The chemical problem at this site, on a ubiquinone-binding protein from Hahellaceae, was how to grip a surface made mostly of β-strands, with small hydrophobic side chains scattered among polar ones. A binder had to cover the greasy patches while giving nearby backbone groups and charges suitable partners. The binder here was a nanobody, and both chains are numbered sequentially, without an antibody numbering scheme.

Target sequence: MRTPMQMFELVNDVEAYPKFLPWCRQVAVLSAGERAMTASLTVGKGRVLHSFTTRNTLSPHESIHMQLVDGPLSRLQGTWQFKPLGAEGCRVTLSLDYGLSGRLSSFAAEPLLQSMAGEVMDAFIKRAGELY

Starting nanobody: EVQLVESGGGLVQAGGSLRLSCVASGIITDFNALAWYRQPPGNERDWVATIYGTLILYADSVKGRFTVSRDNAKNTLYLQMNSLEPEDTATYYCWDSNRKIWGQGTLVTVSS

Folding the sequences together gives this model.
């Protein structure tokens, strides 16, 4: 079992993502501040690569809100939430809201996004077991 | 070991312009996320602008007035600052996010 702090720090350490998310090829942190960060993730399977840049608003140990800055989508918002589960545990949720309409490049990205969404929580739980 | 050296700072009147340069002693490419930060006197270091490949981002306070660019052949990052205001007074730092290195800074003073 892992605390909200531990799970928040794991998710917020975006530069580590290529180490344990096989679809994540590269991460660049473009700006960082106390309560915000902007990062670009290059993701893909095989020869198809897409880059997504998000501005992340941080509520330490409680939540991370992600908004699309640049990428092959008409919009993307996401929220990680880290809620205490008993004295020593954490319930982690990820909500994603994205749009593909009006952009040809979005059609190529959607199957990758759906695959990632189905795999992401398991990957982070496994990584937490390796770290903590 | 790669070093970053900023230059071009100085004293300028409000409404004026200044161009800063940041020369890297090593190779920079489109895969380097390069940024400008600034530290106003007595305050924390604030993000100003970043260039990463074709993506360029600005802090809201400088958008429309500042322009970042890069010349990879010269290993140089630029910051063109127009319509300067007294609030832009700060030491300006170059940052390479990949290498996690700062330059030494160049002071910009904007007088009213």
């Amino acid at each position: 079992m892992r605390t909200p702090m531990q799970m928040f720090e794991l998710v917020n350490d975006v530069e580590a993502y290529p180490k344990f998310l096989p679809w994540c090829r590269q991460v660049a942190v473009l700006s960082a501040g106390e309560r915000a960060m902007t990062a670009s993730l290059t993701v893909g399977k095989g020869r198809v690569l897409h880059s997504f840049t998000t501005r992340n608003t941080l509520s330490p140990h409680e939540s991370i809100h992600m908004q699309l800055v640049d990428g092959p989508l008409s919009r993307l918002q996401g929220t990680w939430q880290f809620k205490p589960l008993g004295a020593e545990g954490c319930r982690v949720t990820l909500s994603l809201d994205y749009g593909l309409s009006g952009r040809l490049s979005s059609f190529a990205a959607e199957p990758l996004l759906q695959s990632m969404a189905g795999e992401v929580m398991d990957a982070f739980i496994k990584r937490a077991g390796e770290l903590y | 070991e790669v070093q970053l050296v900023e230059s071009g700072g100085g004293l300028v009147q409000a409404g004026g312009s200044l161009r800063l340069s940041c020369v890297a002693s090593g190779i920079i490419t489109d895969f380097n996320a390069l940024a400008w930060y600034r530290q106003p006197p007595g305050n924390e270091r604030d993000w100003v602008a970043t260039i990463y490949g074709t993506l360029i981002l600005y802090a809201d306070s400088v958008k429309g007035r500042f322009t970042v660019s890069r010349d990879n052949a010269k290993n140089t990052l630029y910051l063109q600052m127009n319509s300067l205001e007294p609030e832009d007074t700060a030491t300006y730092y170059c940052w390479d996010s990949n290498r996690k290195i700062w330059g030494q800074g160049t002071l910009v003073t904007v007088s009213s």

All structures and binding changes came from a prediction model and its interface score, and none was measured.

In the starting model, the nanobody's Y37, T50 and S97 hydrogen-bonded to the target backbone at A32, L30 and V29, respectively. In CDR2, T50, Y52 and L57 surrounded the target's L30, while L55 rested on its T53 and D70. Framework W47 lay against the target's S31, and K100 in CDR3 formed a salt bridge with the target's E15. Each candidate was built from, and compared with, the best design so far, the incumbent.

## Candidate 1: Y52L/L57R

Y52L/L57R was predicted to bind far worse. The binder's Y52 had hydrogen-bonded to the target's Q26 and covered A28, L30 and S40, and L57 had also leaned on L30. The variant could not be placed reliably. Losing a ring and its hydroxyl, or bringing a charge beside a leucine, could each have been responsible.

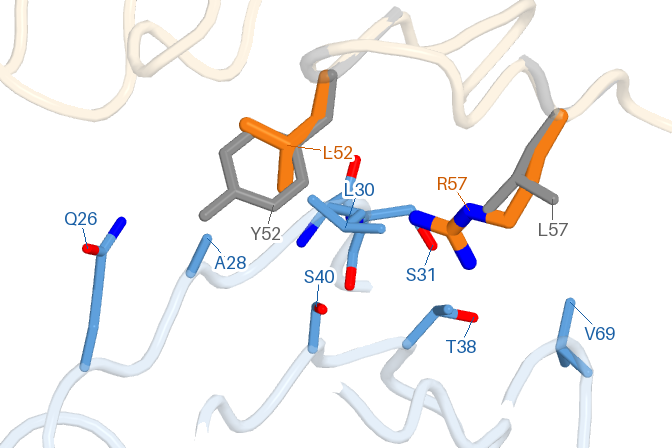
Y52L/L57R overlaid on the earlier pose near target Q26, A28, L30 and S40, with old side chains gray, new ones orange and target residues blue. The close-ups each come from a single predicted structure, whose polar contacts are dashed; the description keeps to bonds found in a majority of the models.

## Candidate 2: T50Y/Y52F

T50Y/Y52F came out far behind in the prediction, with no dependable binding mode. Phenylalanine kept the ring at position 52 but lacked the hydroxyl to bond with the target's Q26. Tyrosine may also have been too large for position 50, where threonine had sat close against the target's L30 backbone.

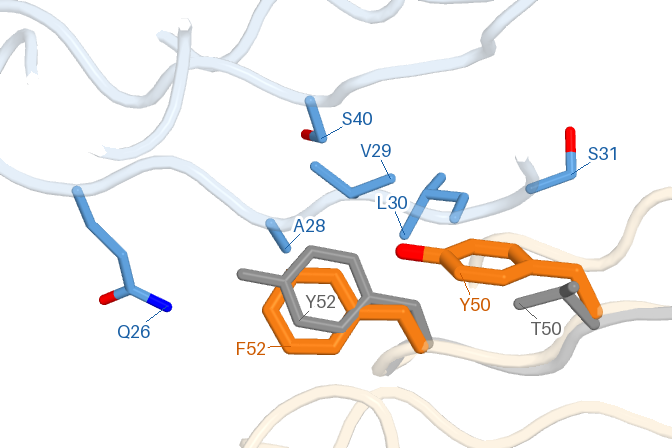
T50Y/Y52F superimposed on the earlier pose, with target Q26, V29, L30 and S31.

## Candidate 3: L55I/S97R

L55I/S97R was far inferior by the score, and its position on the target was uncertain. Isoleucine branches nearer the backbone than leucine, which might have spoiled the fit against the target's T53 and D70. Arginine put a long, charged chain where CDR3's serine had bonded to the target's V29 backbone.

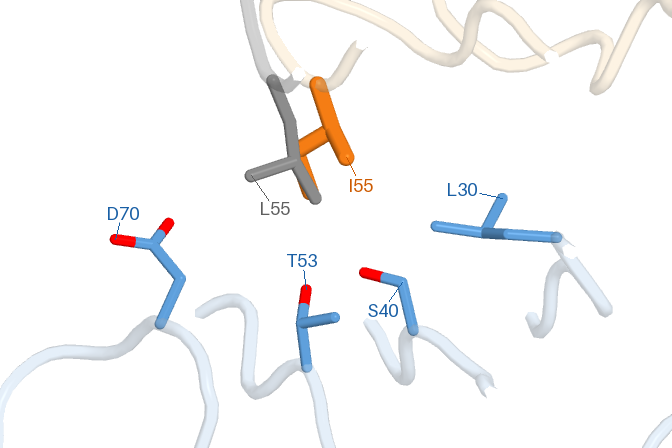
L55I beside target L30, S40, T53 and D70.

## Candidate 4: Y52D/S97G

Y52D/S97G was predicted to bind much worse, and no credible complex emerged. Aspartate replaced the ring covering the target's A28 and L30 with a short carboxylate, while glycine removed the side chain from the residue bonded to V29. This pair alone could not show how much each mattered.

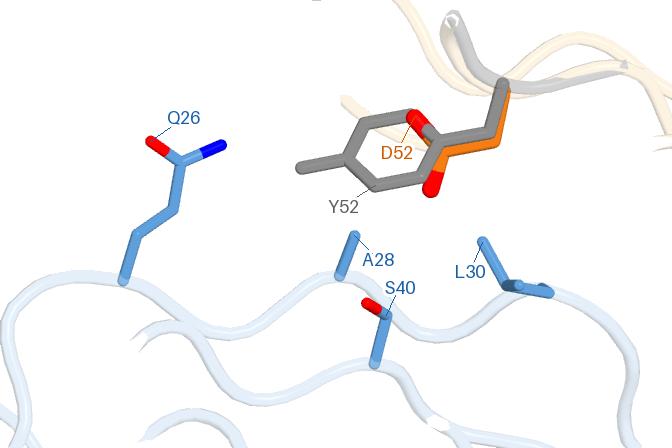
Y52D laid onto the earlier pose, facing target Q26, A28, L30 and S40.

## Candidate 5: Y52V/L57F

With Y52V/L57F, the design fell far behind in the prediction. Both residues had touched the target's L30, and the variant had no trustworthy placement. Valine was probably too short to span tyrosine's patch and could not bond to Q26, and a new ring at position 57 did not rescue the pair.

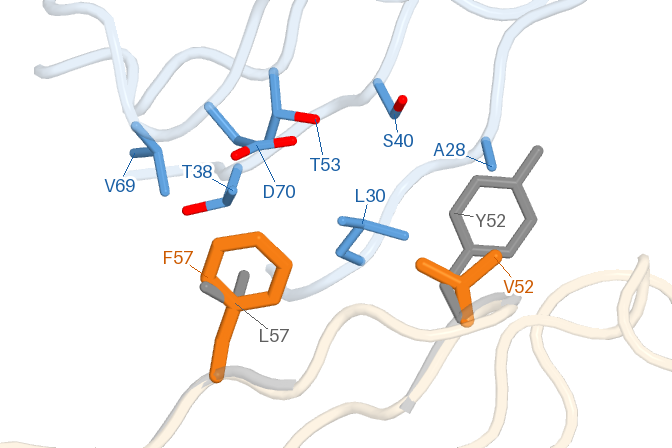
Y52V/L57F overlaid on the earlier pose, among target A28, L30, T38, S40 and V69.

## Candidate 6: L55E/K100R

By the score, L55E/K100R was greatly inferior, and the model could not settle on a complex. Arginine kept the positive charge that had paired with the target's E15. Glutamate at position 55 was the likelier culprit, since it could have repelled the target's D70, but the two were not separated.

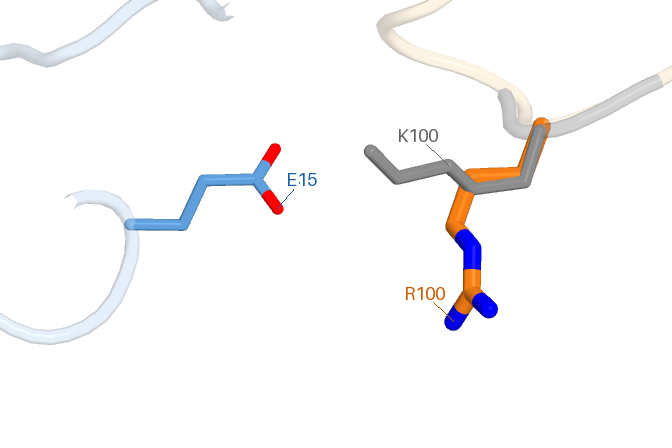
K100R superimposed on the earlier pose, next to target E15.

## Candidate 7: F31N/L57I

F31N/L57I was predicted to bind better and became the incumbent. In CDR1, F31 had made no consistent contact, and asparagine only grazed the target's Q26. Isoleucine at position 57 kept leucine's contact with the target's L30 and added T38. Its branched shape may have suited that patch better, although either substitution could have supplied the gain.

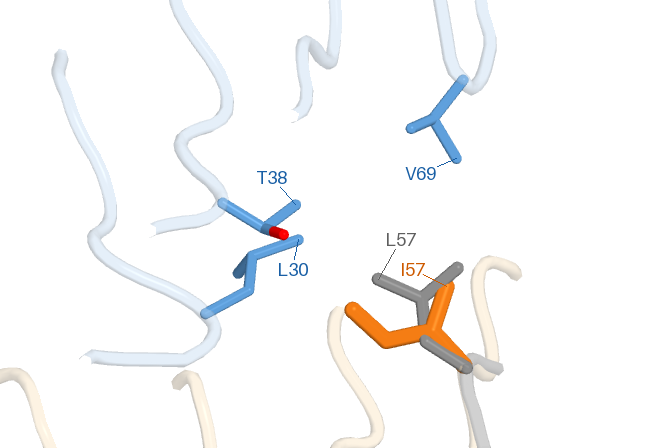
L57I with target L30, T38 and V69.

## Candidate 8: D30N/T50S

D30N/T50S came out ahead in the prediction and was carried forward. The binder's residue 30 had no lasting target contact in either form. Serine at position 50 kept both the backbone hydrogen bond and the packing at the target's L30, which the binder's L55 now reached too. Removing threonine's methyl may have let CDR2 settle differently, though removing a negative charge from CDR1 could also have helped.

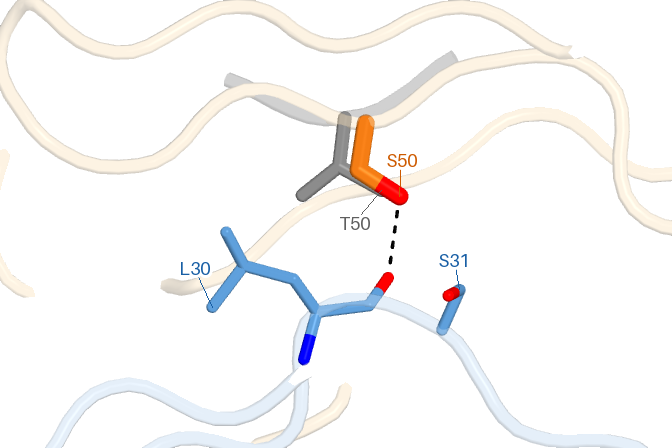
T50S beside target L30 and S31.

## Candidate 9: N31T/S50Y

N31T/S50Y was far inferior to the new incumbent by the score, and yielded no reliable arrangement. The binder's N31 had only brushed the target's Q26, whereas S50 had been bonded to the L30 backbone. Crowding by tyrosine therefore seemed the more plausible cause, consistent with candidate 2.

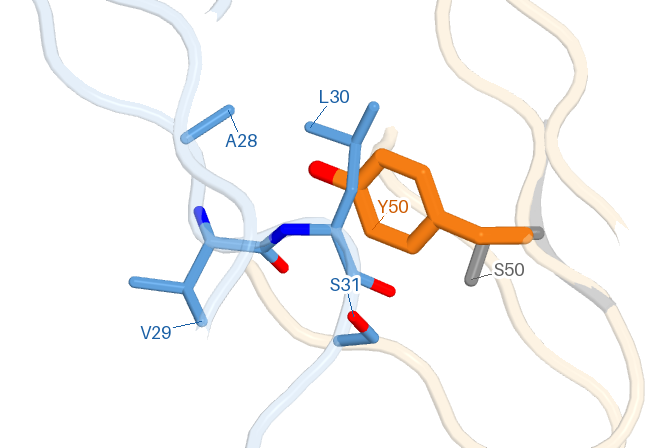
S50Y laid onto the earlier pose, against target A28, V29, L30 and S31.

## Candidate 10: A33T/Y52H

A33T/Y52H was predicted to bind far worse, though here the contacts could be read. In CDR1, A33 had skimmed the target's A28 and V29, and threonine packed against L30 instead. Histidine at position 52 kept A28 and L30 but lost S40 and the hydrogen bond to Q26. The binder's Y37 also lost its bond to the target's A32 backbone. Packing around L30 was apparently not enough without those polar anchors.

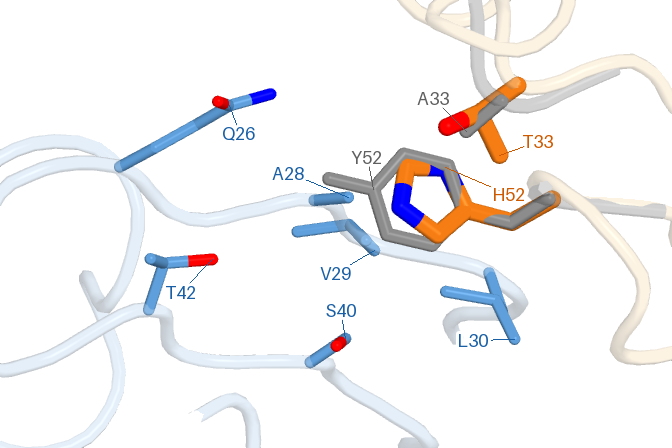
A33T/Y52H with target Q26, A28, V29, L30 and S40.

## Candidate 11: S50L/L55I

S50L/L55I landed far behind in the prediction, without a convincing docked structure. Leucine added bulk and removed the hydroxyl where serine had bonded to the target's L30 backbone. Isoleucine reshaped the side chain lying on the target's L30, T53 and D70. As in candidate 3, its own effect remained unknown.

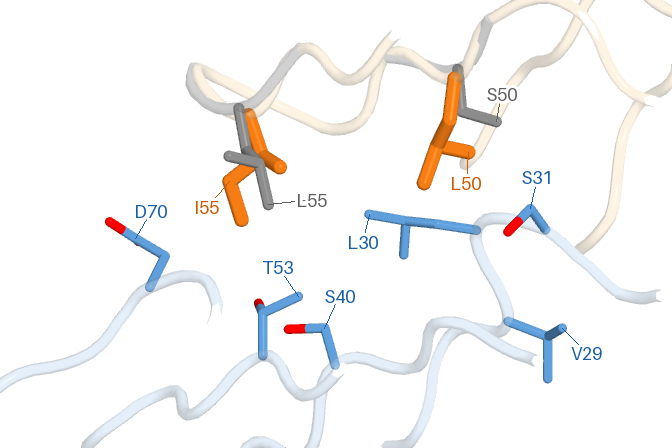
S50L/L55I overlaid on the earlier pose, near target L30, S31, T53 and D70.

## Candidate 12: S50D/S97N

The score rated S50D/S97N as far inferior, and the binding geometry was left unresolved. Both serines had hydrogen-bonded to the target backbone, at L30 and V29. Aspartate would be costly to bury and cannot normally donate a hydrogen bond, while asparagine may have been too large for the spacing at position 97.

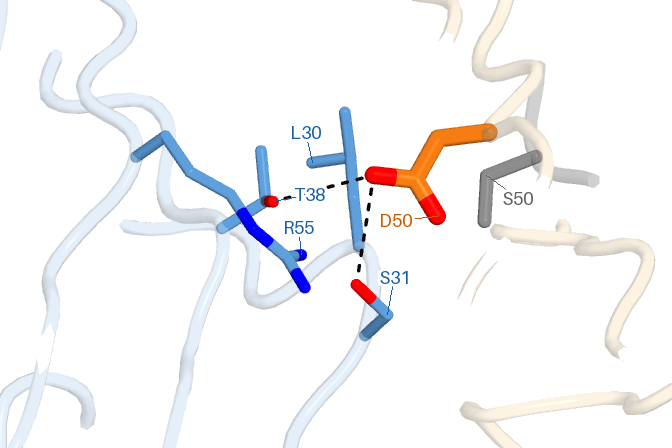
S50D among target L30, S31, T38 and R55.

## Candidate 13: S50A/Y52R

S50A/Y52R was predicted to bind much worse, with no well-defined complex. Alanine could hardly have crowded the target's L30, but it lacked serine's hydroxyl. Arginine exchanged the ring over the target's A28 and L30 for a flexible, charged chain. Either change might have been enough.

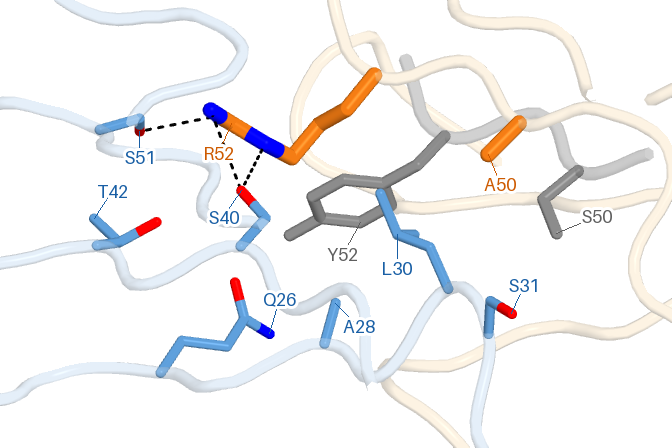
S50A/Y52R beside target Q26, A28, L30, S31 and S40.

## Candidate 14: A33P/A35V

A33P/A35V came out about level in the prediction, so the incumbent stayed. Proline turned the light touch of the binder's A33 into packing on the target's A28 and L30. Valine at position 35, like alanine, only just reached L30. Meanwhile the binder's L55 lost its L30 contact, so packing seems to have been redistributed with no net benefit.

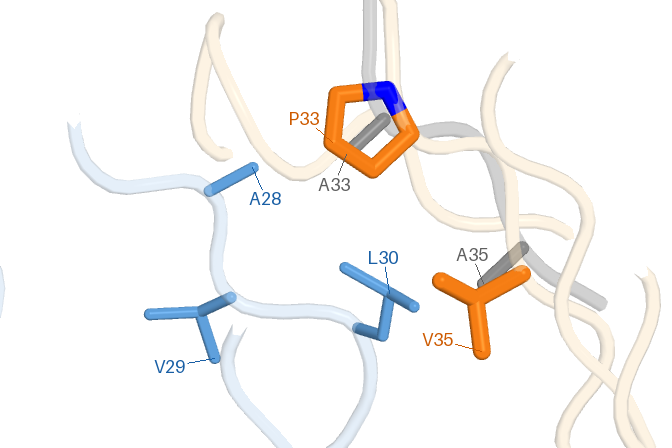
A33P/A35V with target A28, V29 and L30.

## Candidate 15: Y52D

Y52D alone was far inferior by the score, and the model could no longer position the nanobody with confidence. This isolated the effect of one position. A short carboxylate probably could neither cover the target's A28, L30 and S40 nor reach Q26, and it brought charge to a partly hydrophobic patch.

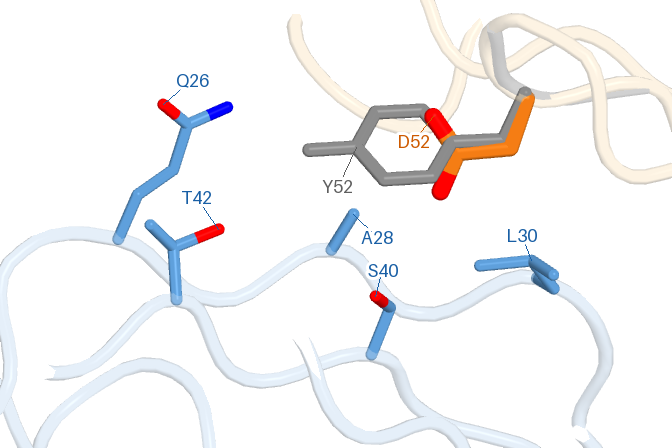
Y52D superimposed on the earlier pose, near target Q26, A28, L30, S40 and T42.

## Candidate 16: S97G

S97G alone was predicted to bind better and became the incumbent. The hydrogen bond to the target's V29 backbone disappeared, leaving glycine in faint contact with E15 and V29. Elsewhere, the binder's A33 gained packing on the target's L30, W47 on R55 and W95 on S31, while L55 and I57 came off L30.

Removing the side chain may have given CDR3 the room or flexibility to let the nanobody reseat. Together with candidate 15, this suggested that Y52D had caused the drop in candidate 4, masking a useful substitution.

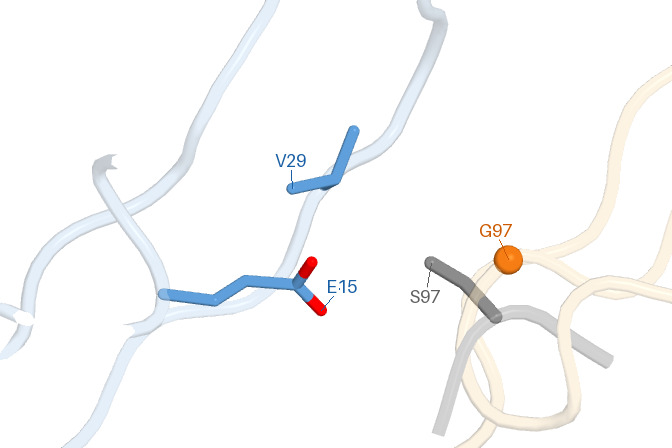
S97G next to target E15 and V29.

## Candidate 17: Y52E/L55F

Y52E/L55F finished far behind the incumbent in the prediction and could not be docked reliably. Glutamate was longer than aspartate but still offered charge where a ring had covered the target's A28 and L30. Phenylalanine may also have overfilled leucine's place against the target's T53 and D70.

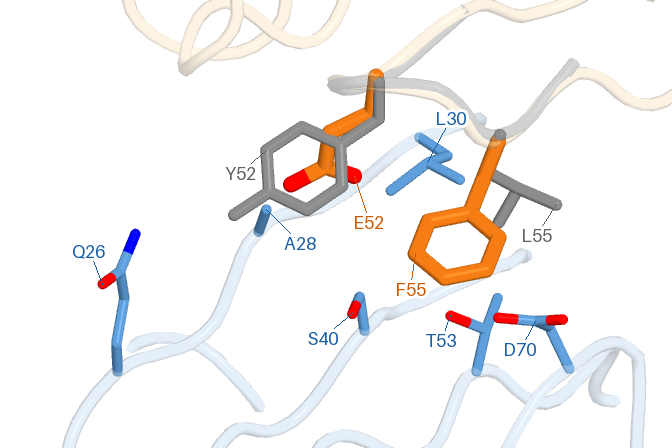
Y52E/L55F laid onto the earlier pose, with target Q26, A28, L30, S40, T53 and D70.

## Candidate 18: S50D/L55F

S50D/L55F was predicted to bind far worse, and its placement was again doubtful. It put a carboxylate where serine had bonded to the target's L30 backbone, and a ring where leucine had met T53 and D70. Both substitutions had appeared only in losing pairs, so the blame could not be divided.

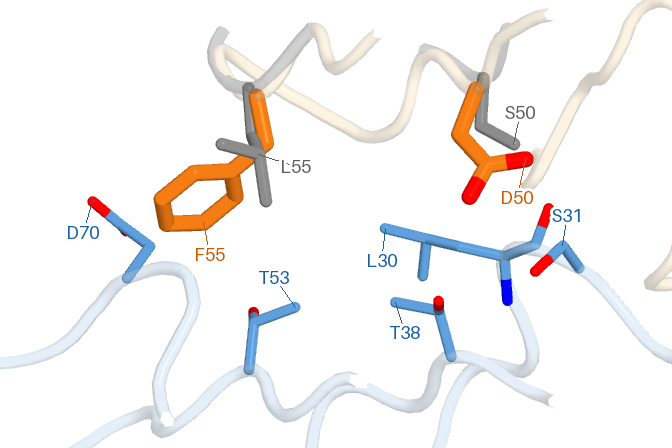
S50D/L55F among target L30, S31, T38, T53 and D70.

## What the predictions favored

Candidate 16 was the best design overall, carrying D30N/F31N/T50S/L57I/S97G. It was predicted to bind far better than the starting nanobody, with a confidently modelled interface.

Final nanobody: EVQLVESGGGLVQAGGSLRLSCVASGIITNNNALAWYRQPPGNERDWVASIYGTLIIYADSVKGRFTVSRDNAKNTLYLQMNSLEPEDTATYYCWDGNRKIWGQGTLVTVSS

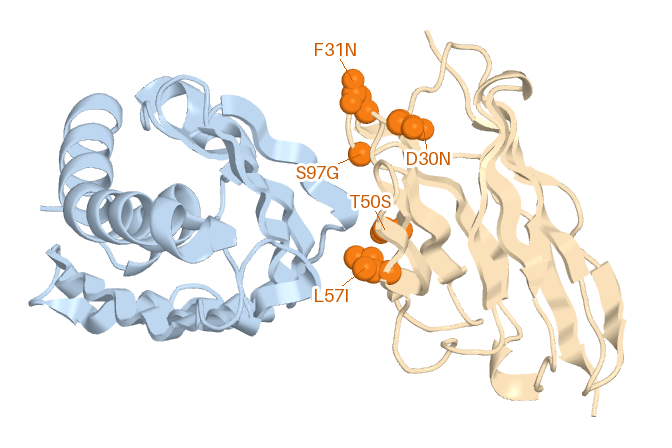
The final complex, with the target pale blue, the binder pale orange and side chains that differ from the start as orange spheres.

The predictions favored an interface centred on the target's L30 and its strand. The binder's Y52 combined a ring over A28, L30 and S40 with a hydrogen bond to Q26. Every candidate that replaced it fell far behind, although only aspartate was tested alone. Position 50 appeared to need a small hydroxyl-bearing residue to meet the L30 backbone, with serine in the best design. Position 97 did better as glycine than as serine, even at the cost of a hydrogen bond.

Around that core, the favored design placed aliphatic binder residues on the target: A33 on L30, L55 on T53 and D70, and I57 on T38. Its aromatic residues covered the far end of the strand, with Y37 bonded to the target's A32 backbone, W47 on S31 and R55, and W95 on S31 and A32. K100 supplied a positive charge for the target's E15.

The predictions argued mainly against replacing Y52 and against bulk, charge or loss of the hydroxyl at binder position 50. More tentatively, since these changes came only in pairs, they favored keeping leucine at position 55 and avoiding larger side chains at position 97.